User: My target is rice glutaredoxin-C6: MALAKAKETVASAPVVVYSKSYCPFCVRVKKLFEQLGATFKAIELDGESDGSELQSALAEWTGQRTVPNVFINGKHIGGCDDTLALNNEGKLVPLLTEAGAIASSAKTTITA

My starting minibinder is: SKEELLKILKKMLEDMDDWLKSEEDLKFFYEYTVAFFEAQYEKYPYYKKAFEEFKEEVKNAKSKEEKLKIFKKFFREVIKALESQ

The predicted pose of the binder on its target:
Amino acid sequence: MALAKAKETVASAPVVVYSKSYCPFCVRVKKLFEQLGATFKAIELDGESDGSELQSALAEWTGQRTVPNVFINGKHIGGCDDTLALNNEGKLVPLLTEAGAIASSAKTTITA
Amino acid sequence: SKEELLKILKKMLEDMDDWLKSEEDLKFFYEYTVAFFEAQYEKYPYYKKAFEEFKEEVKNAKSKEEKLKIFKKFFREVIKALESQ
Repeated sequence: MALAKAKETVASAPVVVYSKSYCPFCVRVKKLFEQLGATFKAIELDGESDGSELQSALAEWTGQRTVPNVFINGKHIGGCDDTLALNNEGKLVPLLTEAGAIASSAKTTITA
Repeated sequence: SKEELLKILKKMLEDMDDWLKSEEDLKFFYEYTVAFFEAQYEKYPYYKKAFEEFKEEVKNAKSKEEKLKIFKKFFREVIKALESQ
């Protein structure tokens, strides 16, 4: 049940970040996505009634118990360090663009 | 509030081992911690001495293990001080 819920949530948006509201590394990842102009959904496990069950299901599914736990286009990316590494390697923006989290090109205003 | 701050600090202390695995993690967490406690300073000046000692101790620390112990010691000191008010 928790695993099925987690998989459904991961599929629901281009970027899903499992988070805890007090976690500085979760804030760091969210701010990175904001700075890149990426759309993301954050699930604050400390605010969910089934948060511990979800965290355990994520650990079983992905091998990662810790937050932040990041998914892009339904694929497990990893934590804060993994996300920052992809960005430093120039690989994060292409992944976000492919997922539809960032516009692939600026749209010209078509009305005056 | 003091109660909300106390709750946050306890949760952070519980999770520190999960977060702080590399020197890069420690550097980020140090900067975050300094900014966080500086923002609380006028409301809760009671921890001022502990905070200044913490900054000096981290500056002089030589290893990840030593720094982690210093972070935990500081958070425990602040929690204890807040609970005793």

Where does it sit?

Reply: Its first two helices lie against the target's Tyr22, Cys23, Pro24 and Phe25, where a loop enters a helix. The target's Lys20, Arg28, Asp46 and Asp81 lie around this patch. All structures and binding effects here are computed predictions, not laboratory measurements. Each mutant is built from and compared with the best design so far, the template.

User: The binder's Met12 grazes target Tyr22 and Pro24, Asp15 hydrogen-bonds to Tyr22, and Phe28 rests against target Pro24, Phe25 and Arg28. Does changing Met12 to Phe, Asp15 to Gln and Phe28 to Gln strengthen or weaken the complex?

Reply: It is predicted to weaken it greatly. No reliable pose emerges, so new contacts are unknown. Losing a packed ring or Asp15's hydrogen bond could contribute.

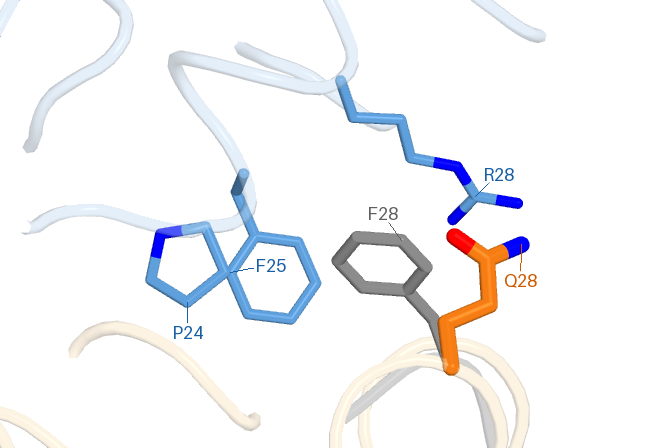
Phe28 to Gln, overlaid on the template's pose, with the old side chain gray, the new orange, and target Pro24, Phe25 and Arg28 blue. In every panel, a dashed line is a polar contact in that particular model; some don't hold up in repeat predictions, and the text doesn't count them.

User: Binder Phe29 and Tyr32 touch target Pro24, and Phe29 also meets Phe25. Would you expect Phe29 to Trp and Tyr32 to Met, with Asp15 to Leu beside target Tyr22, to help engagement?

Reply: No, they should hinder it severely. The binder cannot be placed with confidence. Leucine lacks aspartate's hydrogen-bonding group, and tryptophan may crowd the interface.

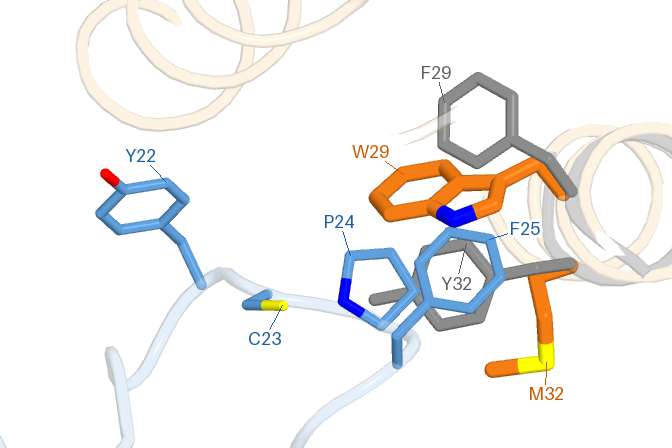
Tyr32 to Met and Phe29 to Trp, overlaid on the template's pose, near target Pro24 and Phe25.

User: Take binder Tyr32 to Phe, against target Pro24, with Ser84 to Lys and Gln85 to Arg, both outside the interface. Does that weaken binding?

Reply: No, predicted binding looks unaffected, so the template stays. Phe32 still touches Pro24, suggesting the hydroxyl is dispensable.

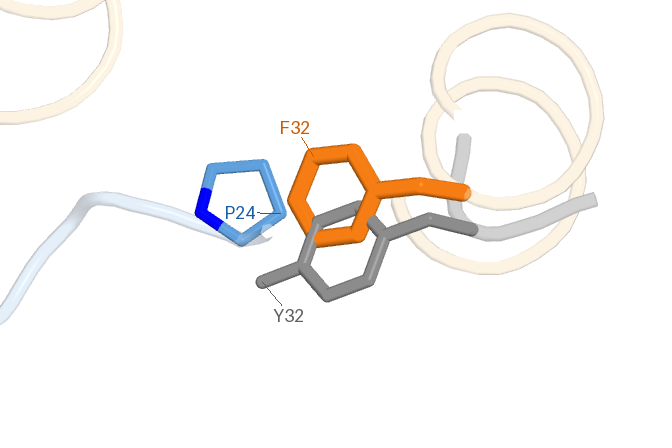
Tyr32 to Phe beside target Pro24.

User: Back at the binder positions facing target Tyr22, Pro24, Phe25 and Arg28, what happens with Met12 to Leu, Asp15 to Tyr and Phe28 to Trp?

Reply: Predicted binding goes down sharply, leaving no dependable pose. The larger rings may not fit, though no single change can be blamed.

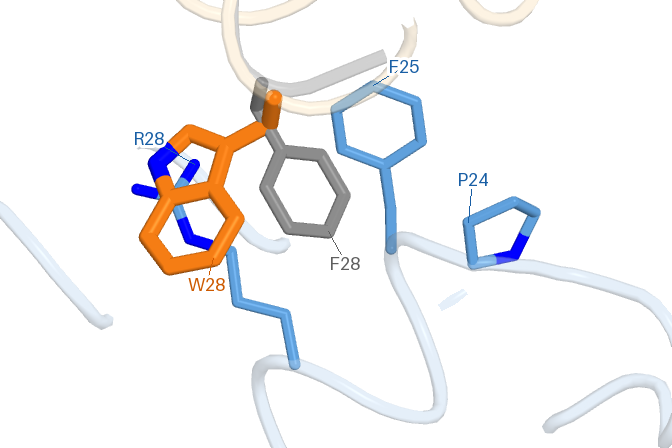
Phe28 to Trp, overlaid on the template's pose, near target Pro24, Phe25 and Arg28.

User: Binder Lys11 leans on target Tyr22, and Phe28 on the patch around Pro24. Should I prioritize Lys11 to His with Phe28 to Tyr?

Reply: No, deprioritize it; predicted binding falls. Both keep their contacts, and Tyr28 adds a hydrogen bond to Pro24's backbone, but binder Asp15 stops packing against Tyr22. Burying the hydroxyl may cost more than that bond repays.

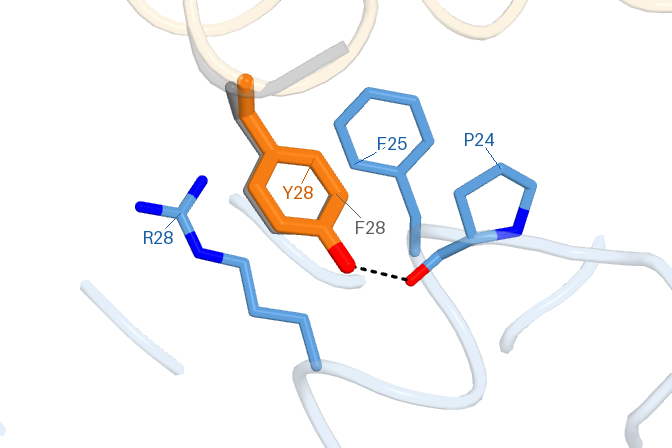
Phe28 to Tyr beside target Pro24, Phe25 and Arg28.

User: Binder Trp19 spans target Tyr22 through Phe25, while Asp25 touches Phe25 near target Asp81. Tell me whether Trp19 to Met with Asp25 to Asn gains or loses affinity.

Reply: It loses much of its predicted affinity, and the pose becomes uncertain. Asparagine should ease charge repulsion, so the missing broad tryptophan ring is the likelier cause.

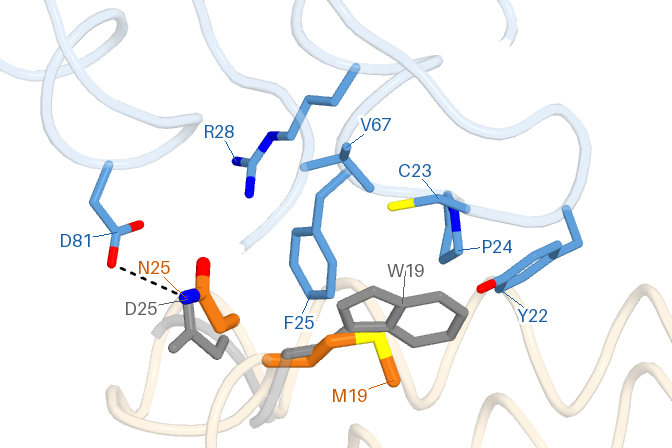
Trp19 to Met and Asp25 to Asn near target Tyr22 through Phe25 and Asp81.

User: Binder Phe28 and Tyr32 share target Pro24. Does Phe28 to Tyr with Tyr32 to Phe strengthen or weaken the complex?

Reply: It weakens the modelled complex. Packing persists, and Tyr28 again bonds to Pro24's backbone. Since Phe32 seemed harmless earlier, suspicion falls on Tyr28's hydroxyl.

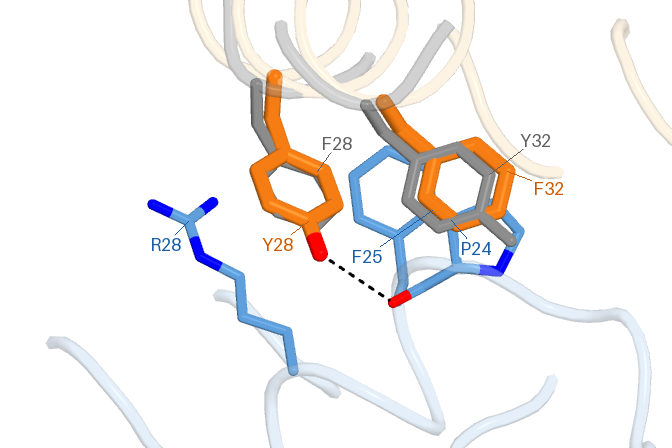
Phe28 to Tyr and Tyr32 to Phe beside target Pro24, Phe25 and Arg28.

User: Binder Lys11 and Asp15 contact target Tyr22, and Phe29 meets Pro24 and Phe25. Would you expect Lys11 to Val, Asp15 to Thr and Phe29 to Tyr to help?

Reply: No, they are expected to hinder engagement badly, with no trustworthy pose. Valine and threonine suit helices poorly, and Asp15's hydrogen bond may be missed.

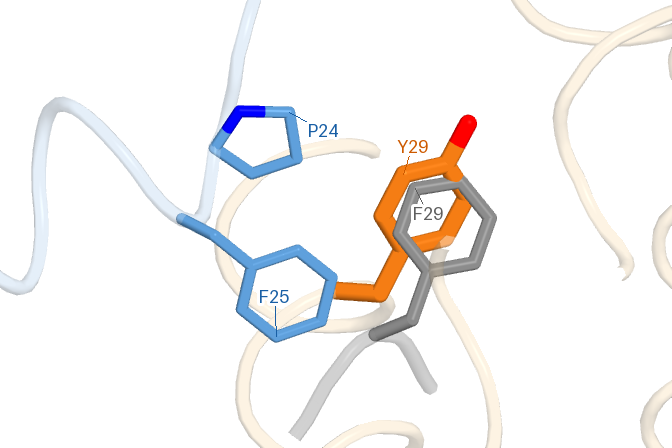
Phe29 to Tyr near target Pro24 and Phe25.

User: Binder Asp25 sits on target Phe25 near Asp81, while Phe54 has no steady target contact. Does Asp25 to His with Phe54 to Met weaken binding?

Reply: No, it strengthens predicted binding, and this mutant becomes the template. His25 touches both target residues and hydrogen-bonds to Asp81. Binder Met12 settles against target Tyr22, while Phe29 leaves Phe25. Replacing repulsion between two acids with a hydrogen bond plausibly explains the gain, though Met54's share is not isolated.

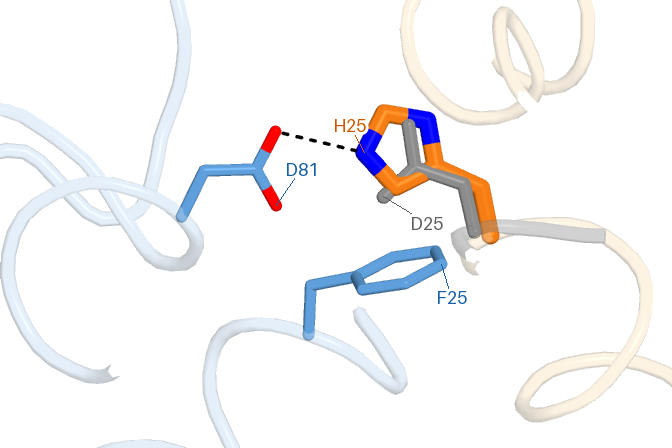
Asp25 to His beside target Phe25 and Asp81.

User: Binder Met12, Phe29 and Tyr32 all touch target Pro24, and Met12 also Tyr22. What happens with Met12 to Arg, Phe29 to Tyr and Tyr32 to Glu?

Reply: Computed binding drops steeply, and no clear pose remains. Charged side chains probably suit the nonpolar proline ring poorly.

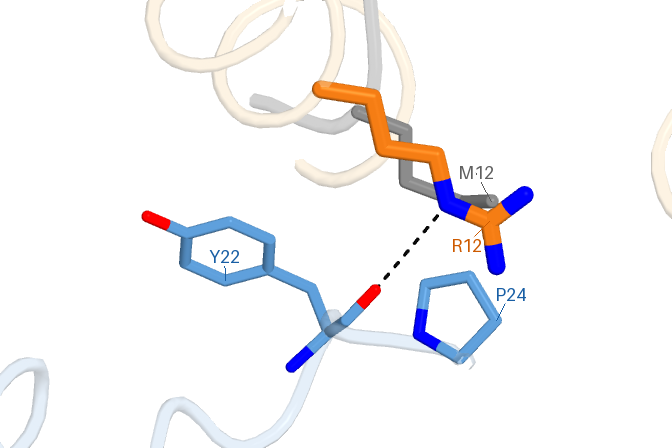
Met12 to Arg near target Tyr22 and Pro24.

User: Staying with binder residues that touch target Pro24, should I prioritize Met12 to Tyr, Phe28 to Leu and Tyr32 to Ile?

Reply: No, deprioritize it; predicted binding falls far, without a reliable pose. Hydrophobicity alone may be insufficient, since branched side chains cannot reproduce flat aromatic faces.

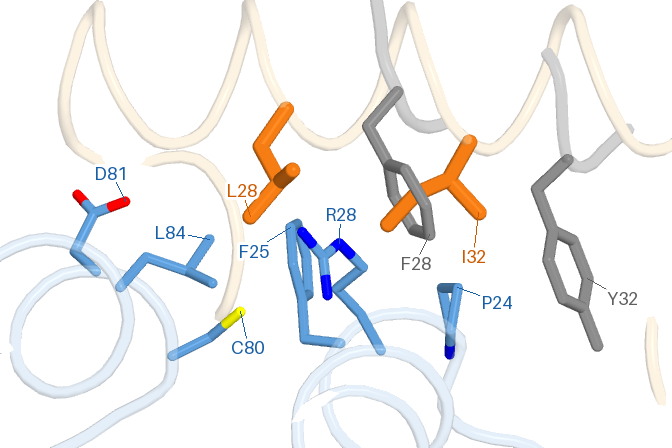
Phe28 to Leu and Tyr32 to Ile near target Pro24, Phe25 and Arg28.

User: Binder Lys7 has no steady partner, Lys11 touches target Tyr22, and Met12 touches Tyr22 and Pro24. Tell me whether Lys7 to Tyr, Lys11 to Gly and Met12 to Gln gains or loses affinity.

Reply: It gains predicted affinity and becomes the template. Tyr7 rests on target Asp46 and hydrogen-bonds to it. Gln12 keeps methionine's contacts and adds a hydrogen bond to Tyr22's backbone. Gly11 only brushes Tyr22, but binder Ile8 now reaches it, and Asp15 forms a salt bridge with target Lys20. The added polar contacts probably anchor the first helix, though the three changes cannot be separated.

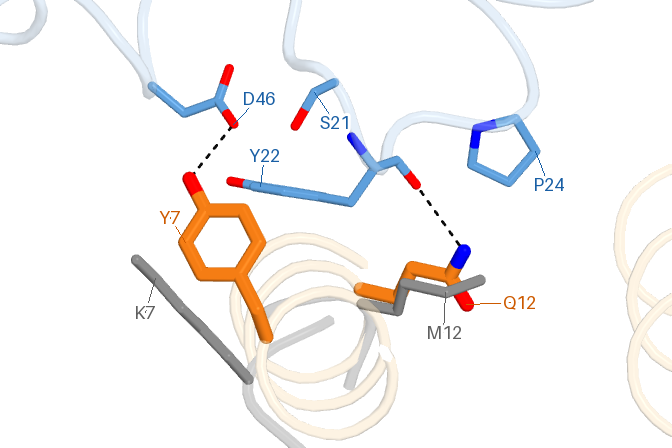
Met12 to Gln and Lys7 to Tyr beside target Tyr22, Pro24 and Asp46.

User: Binder Tyr32 still touches target Pro24, and Ser84 lies outside the interface. Does Tyr32 to Phe with Ser84 to Ala strengthen or weaken the complex?

Reply: It is predicted to do neither, so the template stays. Phe32 keeps Pro24 and adds target Val27. Again, the ring seems sufficient.

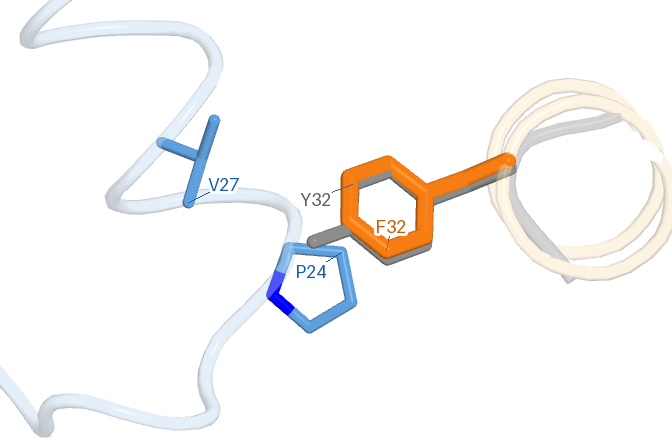
Tyr32 to Phe beside target Pro24 and Val27.

User: Would you expect Ser63 to Thr, Lys64 to Val and Val78 to Ala, all at binder positions off the interface, to help?

Reply: No, modelled engagement seems unaffected, presumably because the replacements also stay clear of the target. None is kept.

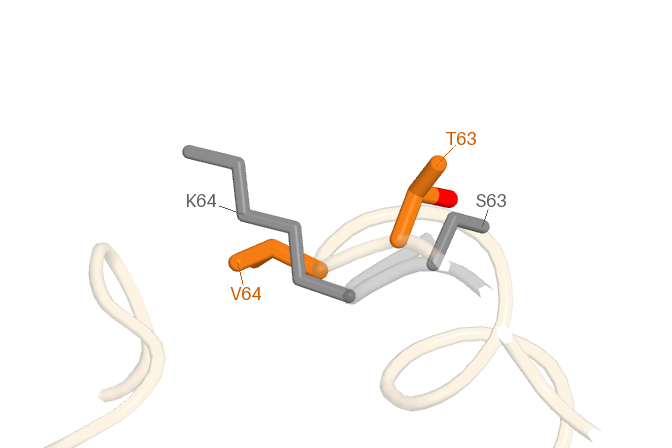
Ser63 to Thr and Lys64 to Val, with no target residue nearby.

User: Binder Tyr44 and Lys49 make no lasting target contact. Does Tyr44 to Phe with Lys49 to Glu weaken binding?

Reply: No, predicted binding looks unaffected, and the template stands. Neither replacement engages the target, which probably explains why even a charge reversal is tolerated.

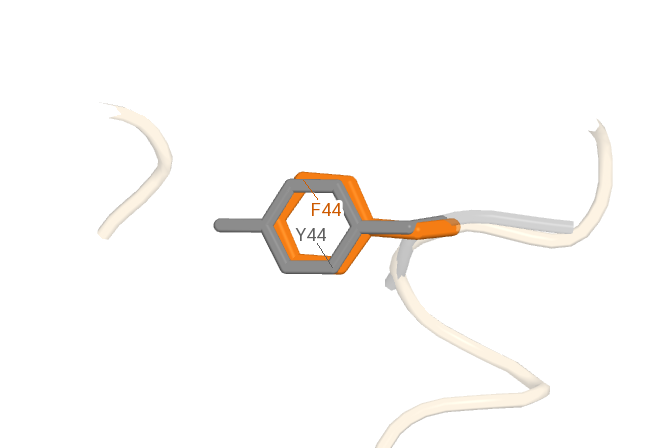
Tyr44 to Phe, with no target residue nearby.

User: Binder Tyr7 bonds to target Asp46, Gln12 to Tyr22's backbone, and Phe28 covers Pro24, Phe25 and Arg28. What happens with Tyr7 to Asn, Gln12 to Val and Phe28 to Val?

Reply: Predicted binding goes down sharply. Asn7 loses Asp46, Val12 loses the backbone bond, and both valines lose Pro24. Binder Trp19 also leaves Pro24, and Asp15 releases Tyr22. New contacts from binder Asp18 to target Thr66 and binder Tyr32 to Tyr22 do not compensate. The shorter side chains probably loosen the whole interface.

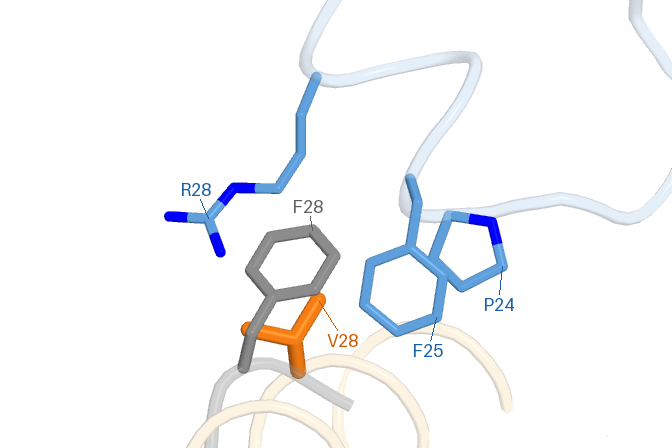
Phe28 to Val beside target Pro24, Phe25 and Arg28.

User: Which design is best overall?

Reply: The template carrying Lys7 to Tyr, Lys11 to Gly, Met12 to Gln, Asp25 to His and Phe54 to Met. Its interface is confidently modelled, and its predicted binding is far better than the start's: SKEELLYILKGQLEDMDDWLKSEEHLKFFYEYTVAFFEAQYEKYPYYKKAFEEMKEEVKNAKSKEEKLKIFKKFFREVIKALESQ

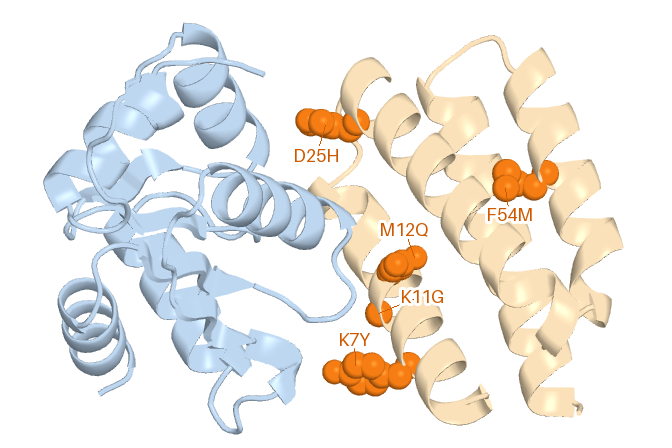
The final complex, with the target pale blue, the binder pale orange and side chains differing from the start as orange spheres.

User: What does this target want from a binder?

Reply: The predictions favor an aromatic core over target Tyr22 through Phe25, built from binder Trp19, Phe28, Phe29 and either Tyr or Phe at 32. Around it they favor matched polar partners: Tyr7 for target Asp46, Gln12 for the Tyr22 backbone, Asp15 for target Tyr22 and Lys20, and His25 for target Asp81.

They argue against an acid facing Asp81, charges against Pro24, and replacing binder Asp15, Trp19, Phe29 or Phe28, the last even with tyrosine. Changes away from the interface seem to matter little. Because every mutant combines changes, these preferences for individual positions remain inferences.